The target was a RidA family protein from an unclassified Ramlibacter.

Target sequence: MSIEKIQVGNALDVNKRGTTSVPAAAANGLVYTYGITAIDPQKGGVIAGDIETQTRRVLDNLQMALQAAGSSLSQAVYTTVYLRDIRGDYAGFNKAYDDYFGSNPIPRTVVQAVIRSPDARVQIQIVALQGAGKGGQ

Starting nanobody, numbered sequentially along the chain: EVQLVESGGGLVQAGGSLRLSCAASGSTVSDNLTGWYRQAPGKQRVVVASILSDGSTAYSNSVKGRFTISRDNAKNTVYLQMNSLKPEDTAVYYCWLLSRGLKNYWGQGTQVTVSS

In silico complex, binder last:
Amino acid sequence: MSIEKIQVGNALDVNKRGTTSVPAAAANGLVYTYGITAIDPQKGGVIAGDIETQTRRVLDNLQMALQAAGSSLSQAVYTTVYLRDIRGDYAGFNKAYDDYFGSNPIPRTVVQAVIRSPDARVQIQIVALQGAGKGGQ
Amino acid sequence: EVQLVESGGGLVQAGGSLRLSCAASGSTVSDNLTGWYRQAPGKQRVVVASILSDGSTAYSNSVKGRFTISRDNAKNTVYLQMNSLKPEDTAVYYCWLLSRGLKNYWGQGTQVTVSS
Repeated sequence: MSIEKIQVGNALDVNKRGTTSVPAAAANGLVYTYGITAIDPQKGGVIAGDIETQTRRVLDNLQMALQAAGSSLSQAVYTTVYLRDIRGDYAGFNKAYDDYFGSNPIPRTVVQAVIRSPDARVQIQIVALQGAGKGGQ
Repeated sequence: EVQLVESGGGLVQAGGSLRLSCAASGSTVSDNLTGWYRQAPGKQRVVVASILSDGSTAYSNSVKGRFTISRDNAKNTVYLQMNSLKPEDTAVYYCWLLSRGLKNYWGQGTQVTVSS
């Protein structure tokens, strides 16, 4: 069984000149995304905005990457969240995050980190189930 | 209850165009992730195009440059303009919405058939 490498077809793709990553990979019925930031999926670059705005964009970007792999946020098993300033942003992060996951909570880790892009307040990666037909309902 | 109703499918010759429409009720297209999937005979349902609540769009590589997703918030409708159609685009096309709370909703599908 091989590892399926996933491209989204927009600015979420990181295999442009000099990159060593892909937006997602699938193997053994699971999808693993890279750490996604609040990139404008059409233009590139991290969008302006507070932690709530950026968190919503990150989750929408994650949905796009998961869709490209035959998955969706509804199939997420685990999230790992990196916040640039956890003490200042935790409440705002949770407000936005809970709009997506609050009624269907899954395990997560939330920690502070130095995020490579200086404009990014949040970076999230997801492990999700890959599955034909699971998006049907 | 969220309902999605597609229209606009049909038979078209290669190189032709079609416009698909998806009228939503029970949820707004502007508040949720929306888009189009397609399923060719014997294949998995795969994403074609999506639109975020803020209007950002994403396309699969197979349709980029040929298809355009858009929405009309006043009519609560999502569109897929399909130009330069190829036989490989033959599939059932499904409107899709991901609501808050991560519930997926699907239309019944509309057949698009592209003859050579």

All structures and effects on binding described here were computed from a model's assessment of the interface, not measured.

## Round 1: N32R

N32R, in CDR1, was predicted to stabilize the complex greatly, and this variant became the running best. Neither the asparagine nor the arginine held a consistent contact with the target, and binder N104 lost its hydrogen bond to target S74. The contacts at this stage therefore did not explain the gain.

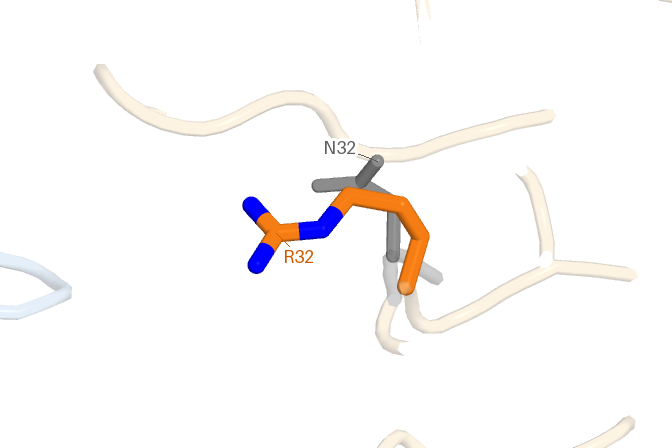
N32R is shown with the old side chain in gray and the new one in orange, with no target residue (blue in these close-ups) near enough to draw. Dashes in these pictures mark polar contacts in a single prediction; some don't hold up in repeat predictions, and the text doesn't count them.

## Round 2: L33R+L98M

Combining L33R in CDR1 with L98M in CDR3 was predicted to destabilize the complex severely. Binder L33 had rested against target D60 and Q63, and binder L98 against that same glutamine, but the variant could not be placed reliably on the target. A long, charged arginine may have fitted poorly where leucine had packed, although the two substitutions were not tested separately.

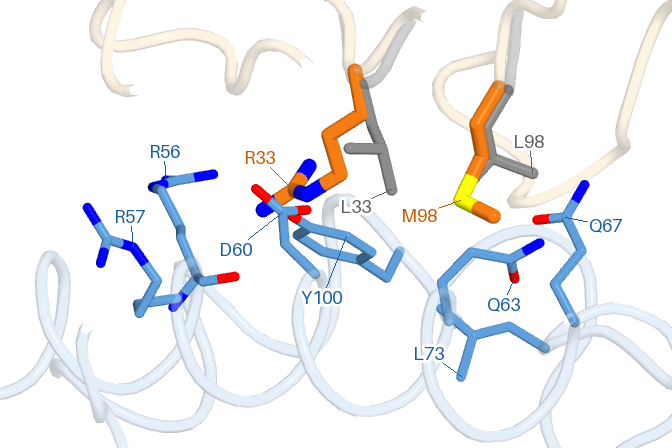
L33R+L98M is overlaid on the earlier design's pose, near target R56, R57, D60 and Q63.

## Round 3: Y105E

The CDR3 substitution Y105E was predicted to leave stability about the same and was not kept. Neither side chain engaged the target consistently, which probably explains why an aromatic ring could give way to a negative charge. Elsewhere, binder K64 lost contact with target Q42 at no evident cost.

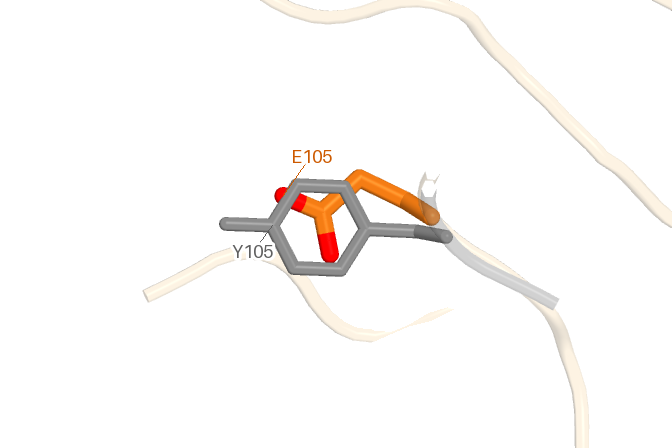
Y105E is shown with no target residue close enough to draw.

## Round 4: Y59T

Predicted stability hardly changed with Y59T in CDR2, so the running best kept its tyrosine. Binder Y59 had hydrogen-bonded to target Q42 through its backbone, an interaction that can survive a change of side chain. Threonine retained it and added a side-chain hydrogen bond, while binder A58 replaced binder K64 in packing against that glutamine. An extra hydrogen bond need not help, since polar groups give up water to form it.

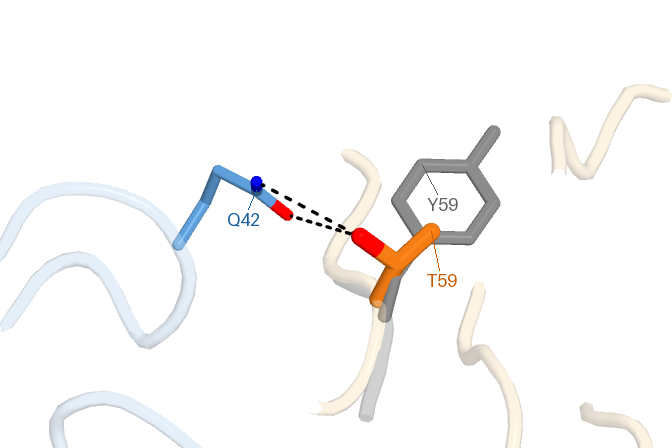
Y59T is shown beside target Q42.

## Round 5: G101N+L102Y

In CDR3, G101N+L102Y was predicted to destabilize the complex strongly. Binder G101 had only grazed target S103, and asparagine found no lasting partner. Binder L102 had nestled among target L73, S74, Y100 and F101. Tyrosine instead lay against target D99 and Y100 and hydrogen-bonded to their backbone, while binder R100 lost its salt bridge to target D99.

The new hydrogen bonds apparently did not repay the lost packing and charge pairing. Replacing a flexible glycine may also have strained the loop.

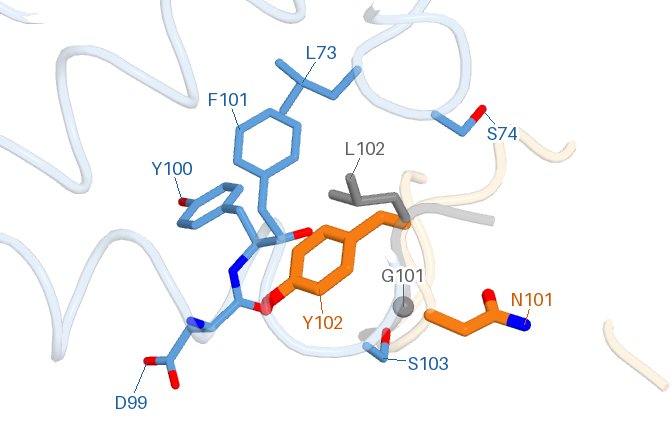
G101N+L102Y is shown with target L73, S74, D99, Y100, F101 and S103.

## Round 6: Y105F

Y105F was predicted neither to stabilize nor to destabilize the complex appreciably, and it was set aside. Like tyrosine, phenylalanine made no persistent target contact. Together with round 3, this suggested that neither the hydroxyl nor the ring at this CDR3 position mattered much to the interface.

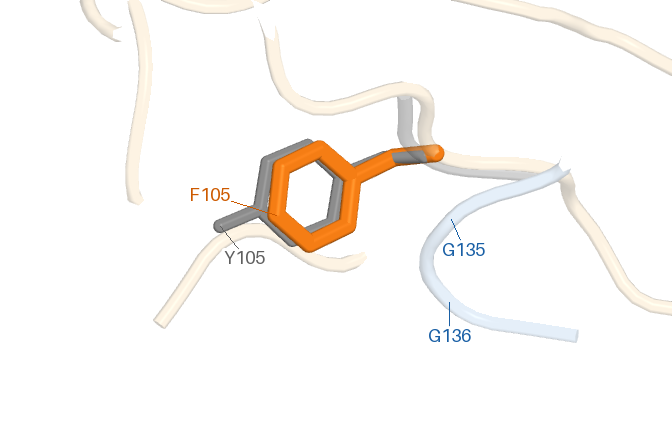
Y105F is shown with target G135 and G136.

## Round 7: L33I+L98V

The conservative pair L33I+L98V was predicted to destabilize the complex. The partners stayed the same: binder I33 in CDR1 touched target D60 and Q63, and binder V98 in CDR3 touched target Q63. Isoleucine and valine branch closer to the backbone than leucine, and valine is shorter, so either could have met the same surface less snugly.

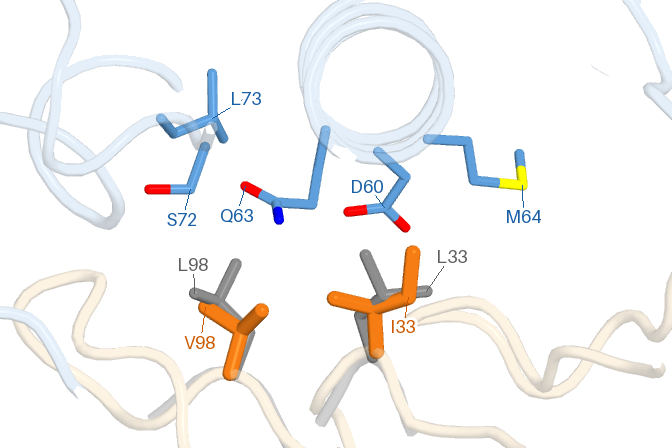
L33I+L98V is shown with target D60, Q63, M64, S72 and L73.

## Round 8: S53G

Removing a CDR2 side chain with S53G was predicted to destabilize the complex. Binder S53 had hydrogen-bonded to target D60 through its backbone, and to target D60 and Y100 through its hydroxyl. Glycine preserved only the backbone interaction. The serine hydroxyl, a good donor for a carboxylate, probably helped anchor the loop, and glycine's flexibility may have added to the cost.

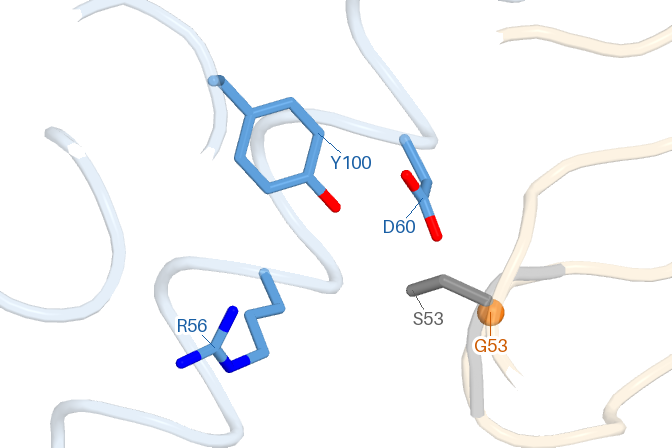
S53G is shown with target R56, D60 and Y100.

## Round 9: L52E

L52E, in CDR2, was predicted to destabilize the complex sharply. Leucine had covered a patch formed by target P41, R57, D60 and M64, whereas the glutamate variant had no dependable binding pose. Although target R57 offered a positive charge, a carboxylate here would probably have been partly buried beside the target's acidic D60 and nonpolar M64.

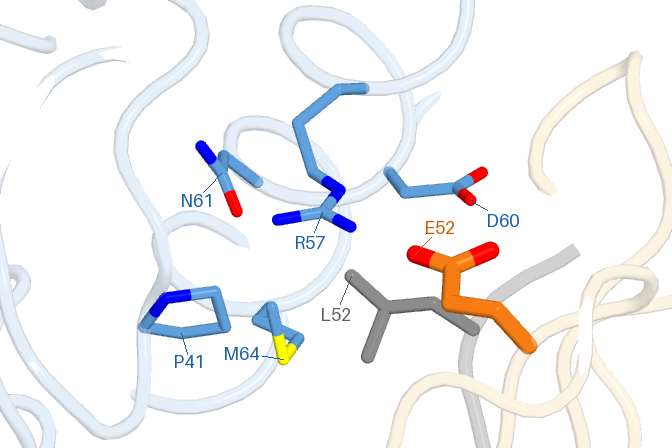
L52E is overlaid on the earlier design's pose, with target P41, R57, D60, N61 and M64.

## Round 10: L52F

At the same position, L52F was predicted to stabilize the complex, and it joined N32R in the running best. Phenylalanine kept the contacts with target R57, D60 and M64 but not P41. Its broad ring plausibly suited the methionine and the flat face of the arginine better than leucine had.

The surroundings shifted too. Binder L33 reached target M64, binder D54 met target I47, and binder N61 hydrogen-bonded to target N10. Meanwhile binder Y37, A58 and K64 lost their packing against target Q67, P41 and Q42, respectively, so the gain may have reflected a wider resettling.

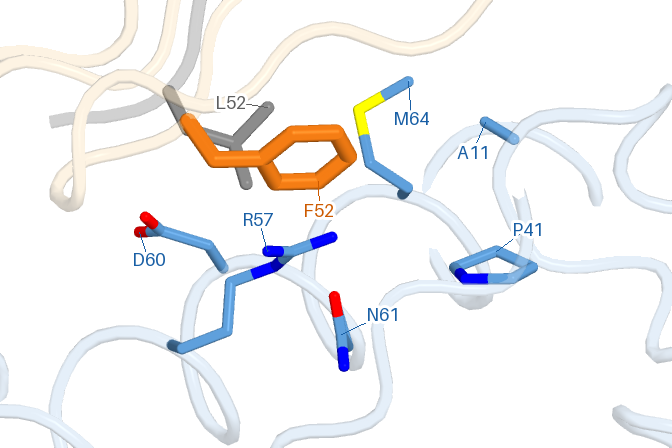
L52F is shown with target A11, P41, R57, D60, N61 and M64.

## Round 11: D54T

The CDR2 substitution D54T was predicted to destabilize the complex. Aspartate had leaned on target I47 and formed a salt bridge with target R57, while threonine offered only a hydrogen bond to that arginine. Binder N61 also lost its bond to target N10. Binder Y37, F52 and S53 regained interactions with target Q67, P41 and Y100, respectively, but these apparently could not replace the charge pair.

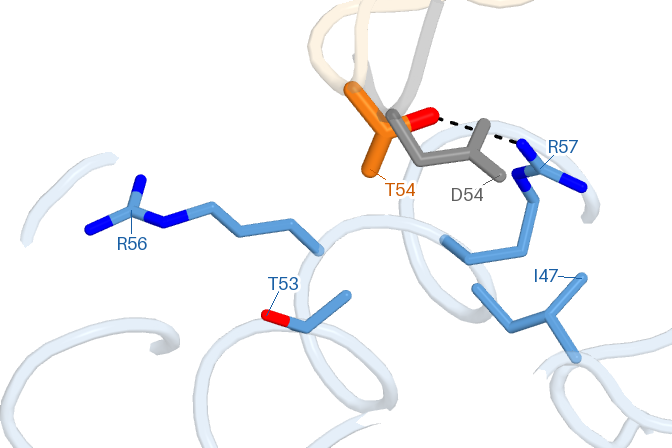
D54T is shown with target I47, T53, R56 and R57.

## Round 12: S50D+L98A

Together, S50D in CDR2 and L98A in CDR3 were predicted to destabilize the complex greatly. Binder S50 had only brushed target M64, and aspartate pressed a charge against this nonpolar side chain. Alanine scarcely reached target Q63, where binder L98 had packed, and the bond from binder N61 to target N10 disappeared. A poorly solvated charge, a packing gap or both could have caused the loss.

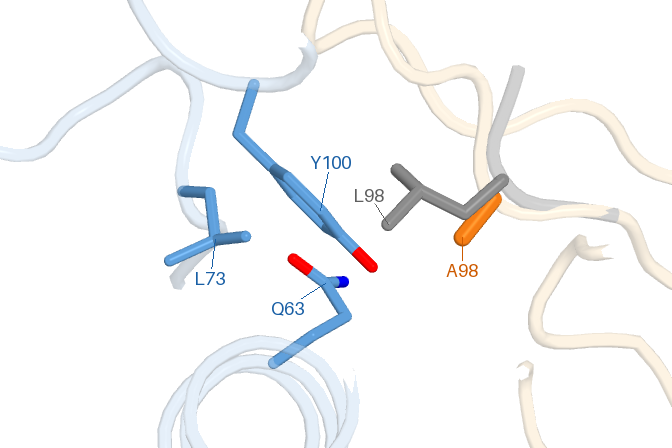
L98A is shown with target Q63, L73 and Y100.

## Round 13: L102V+N104E

The CDR3 pair L102V+N104E was predicted to stabilize the complex, and both substitutions entered the running best. Valine stayed against target L73, S74 and Y100 but did not reach F101 as leucine had. Glutamate hydrogen-bonded to target Q63, as asparagine had just before.

Elsewhere, binder R32 gained a salt bridge to target D99 while approaching the like-charged target R56, and binder Y37 returned to target Q67. Binder W96 lost its packing against target M64 and Q67, and binder N61 its bond to target N10. The altered loop may have let the nanobody sit more favorably, but neither substitution could be credited alone.

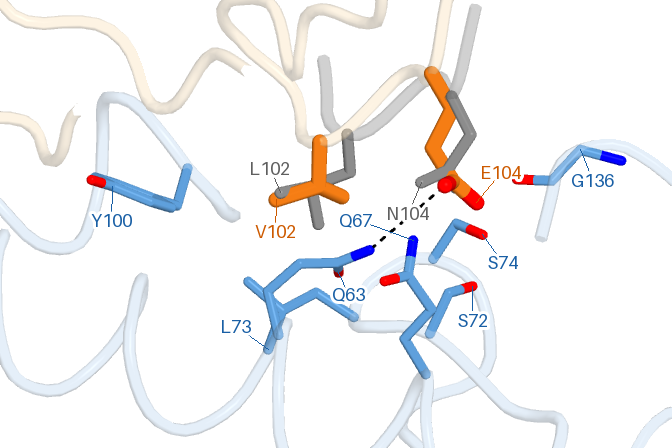
L102V+N104E is shown with target Q63, Q67, L73, S74 and Y100.

## Round 14: L33F

L33F, in CDR1, was predicted to destabilize the complex severely. Phenylalanine touched target D60, Q63 and M64 just as leucine had, but other contacts changed. Binder D54 left target I47, binder W96 left target Q63, and the backbone hydrogen bond between binder G101 and target D99 broke. Binder F52, S53 and W96 picked up interactions with target P41, Y100 and Q67, respectively. The ring may have acted as a wedge at this central position, displacing the neighboring loops.

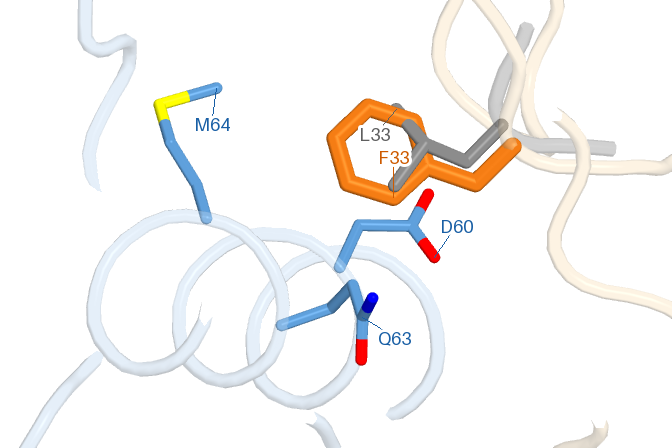
L33F is shown with target D60, Q63 and M64.

## Round 15: F52D+V102I

F52D+V102I, spanning CDR2 and CDR3, was predicted to destabilize the complex strongly. Binder F52 had covered target R57, D60 and M64, and binder V102 had met target L73, S74 and Y100, but no reliable arrangement emerged for the variant. The resemblance to L52E made the acidic residue the likelier cause, though V102I was never tested alone.

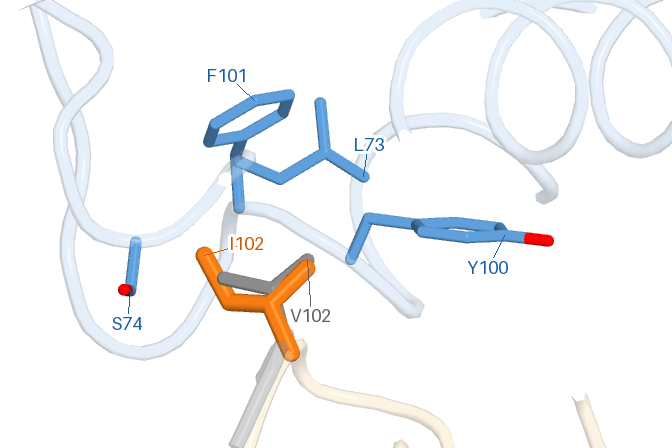
V102I is shown with target L73, S74, Y100 and F101.

## The resulting design

The best design overall came from round 13 and carried N32R+L52F+L102V+N104E. Relative to the starting nanobody, these substitutions were predicted to stabilize the complex greatly, and the interface was modelled with confidence.

Final sequence: EVQLVESGGGLVQAGGSLRLSCAASGSTVSDRLTGWYRQAPGKQRVVVASIFSDGSTAYSNSVKGRFTISRDNAKNTVYLQMNSLKPEDTAVYYCWLLSRGVKEYWGQGTQVTVSS

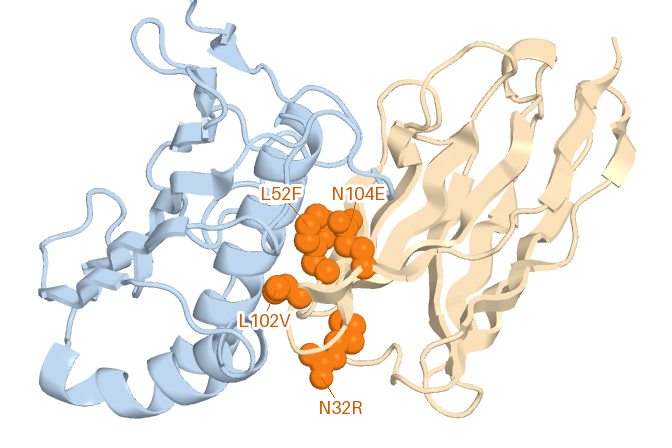
The final complex is shown with the target in pale blue, the binder in pale orange and the side chains that differ from the start as orange spheres.

## What the predictions favored

The predictions favored closely fitted nonpolar side chains against the target helix bearing R57, D60, Q63 and M64. Binder position 52 did best with phenylalanine, while positions 33 and 98 did best with leucine, although 98 was only changed in pairs. Polar contacts bordered this packing: a hydroxyl at binder 53 for target D60, and a negative charge at binder 54 for target R57.

Near target L73, S74 and Y100, the preferred combination was a compact aliphatic residue at binder 102, flanked by glycine at 101 and glutamate at 104, on evidence from paired substitutions. Arginine was favored at binder 32, and in the final model it joined binder R100 in pairing with target D99. Binder positions 59 and 105 tolerated the substitutions tried without benefit.

The predictions argued against acidic residues at binder 52, extra bulk at 33, and removing the polar anchors at 53 and 54. Less certainly, they also disfavored an acid at 50, a shorter side chain at 98 and a large aromatic ring at 102.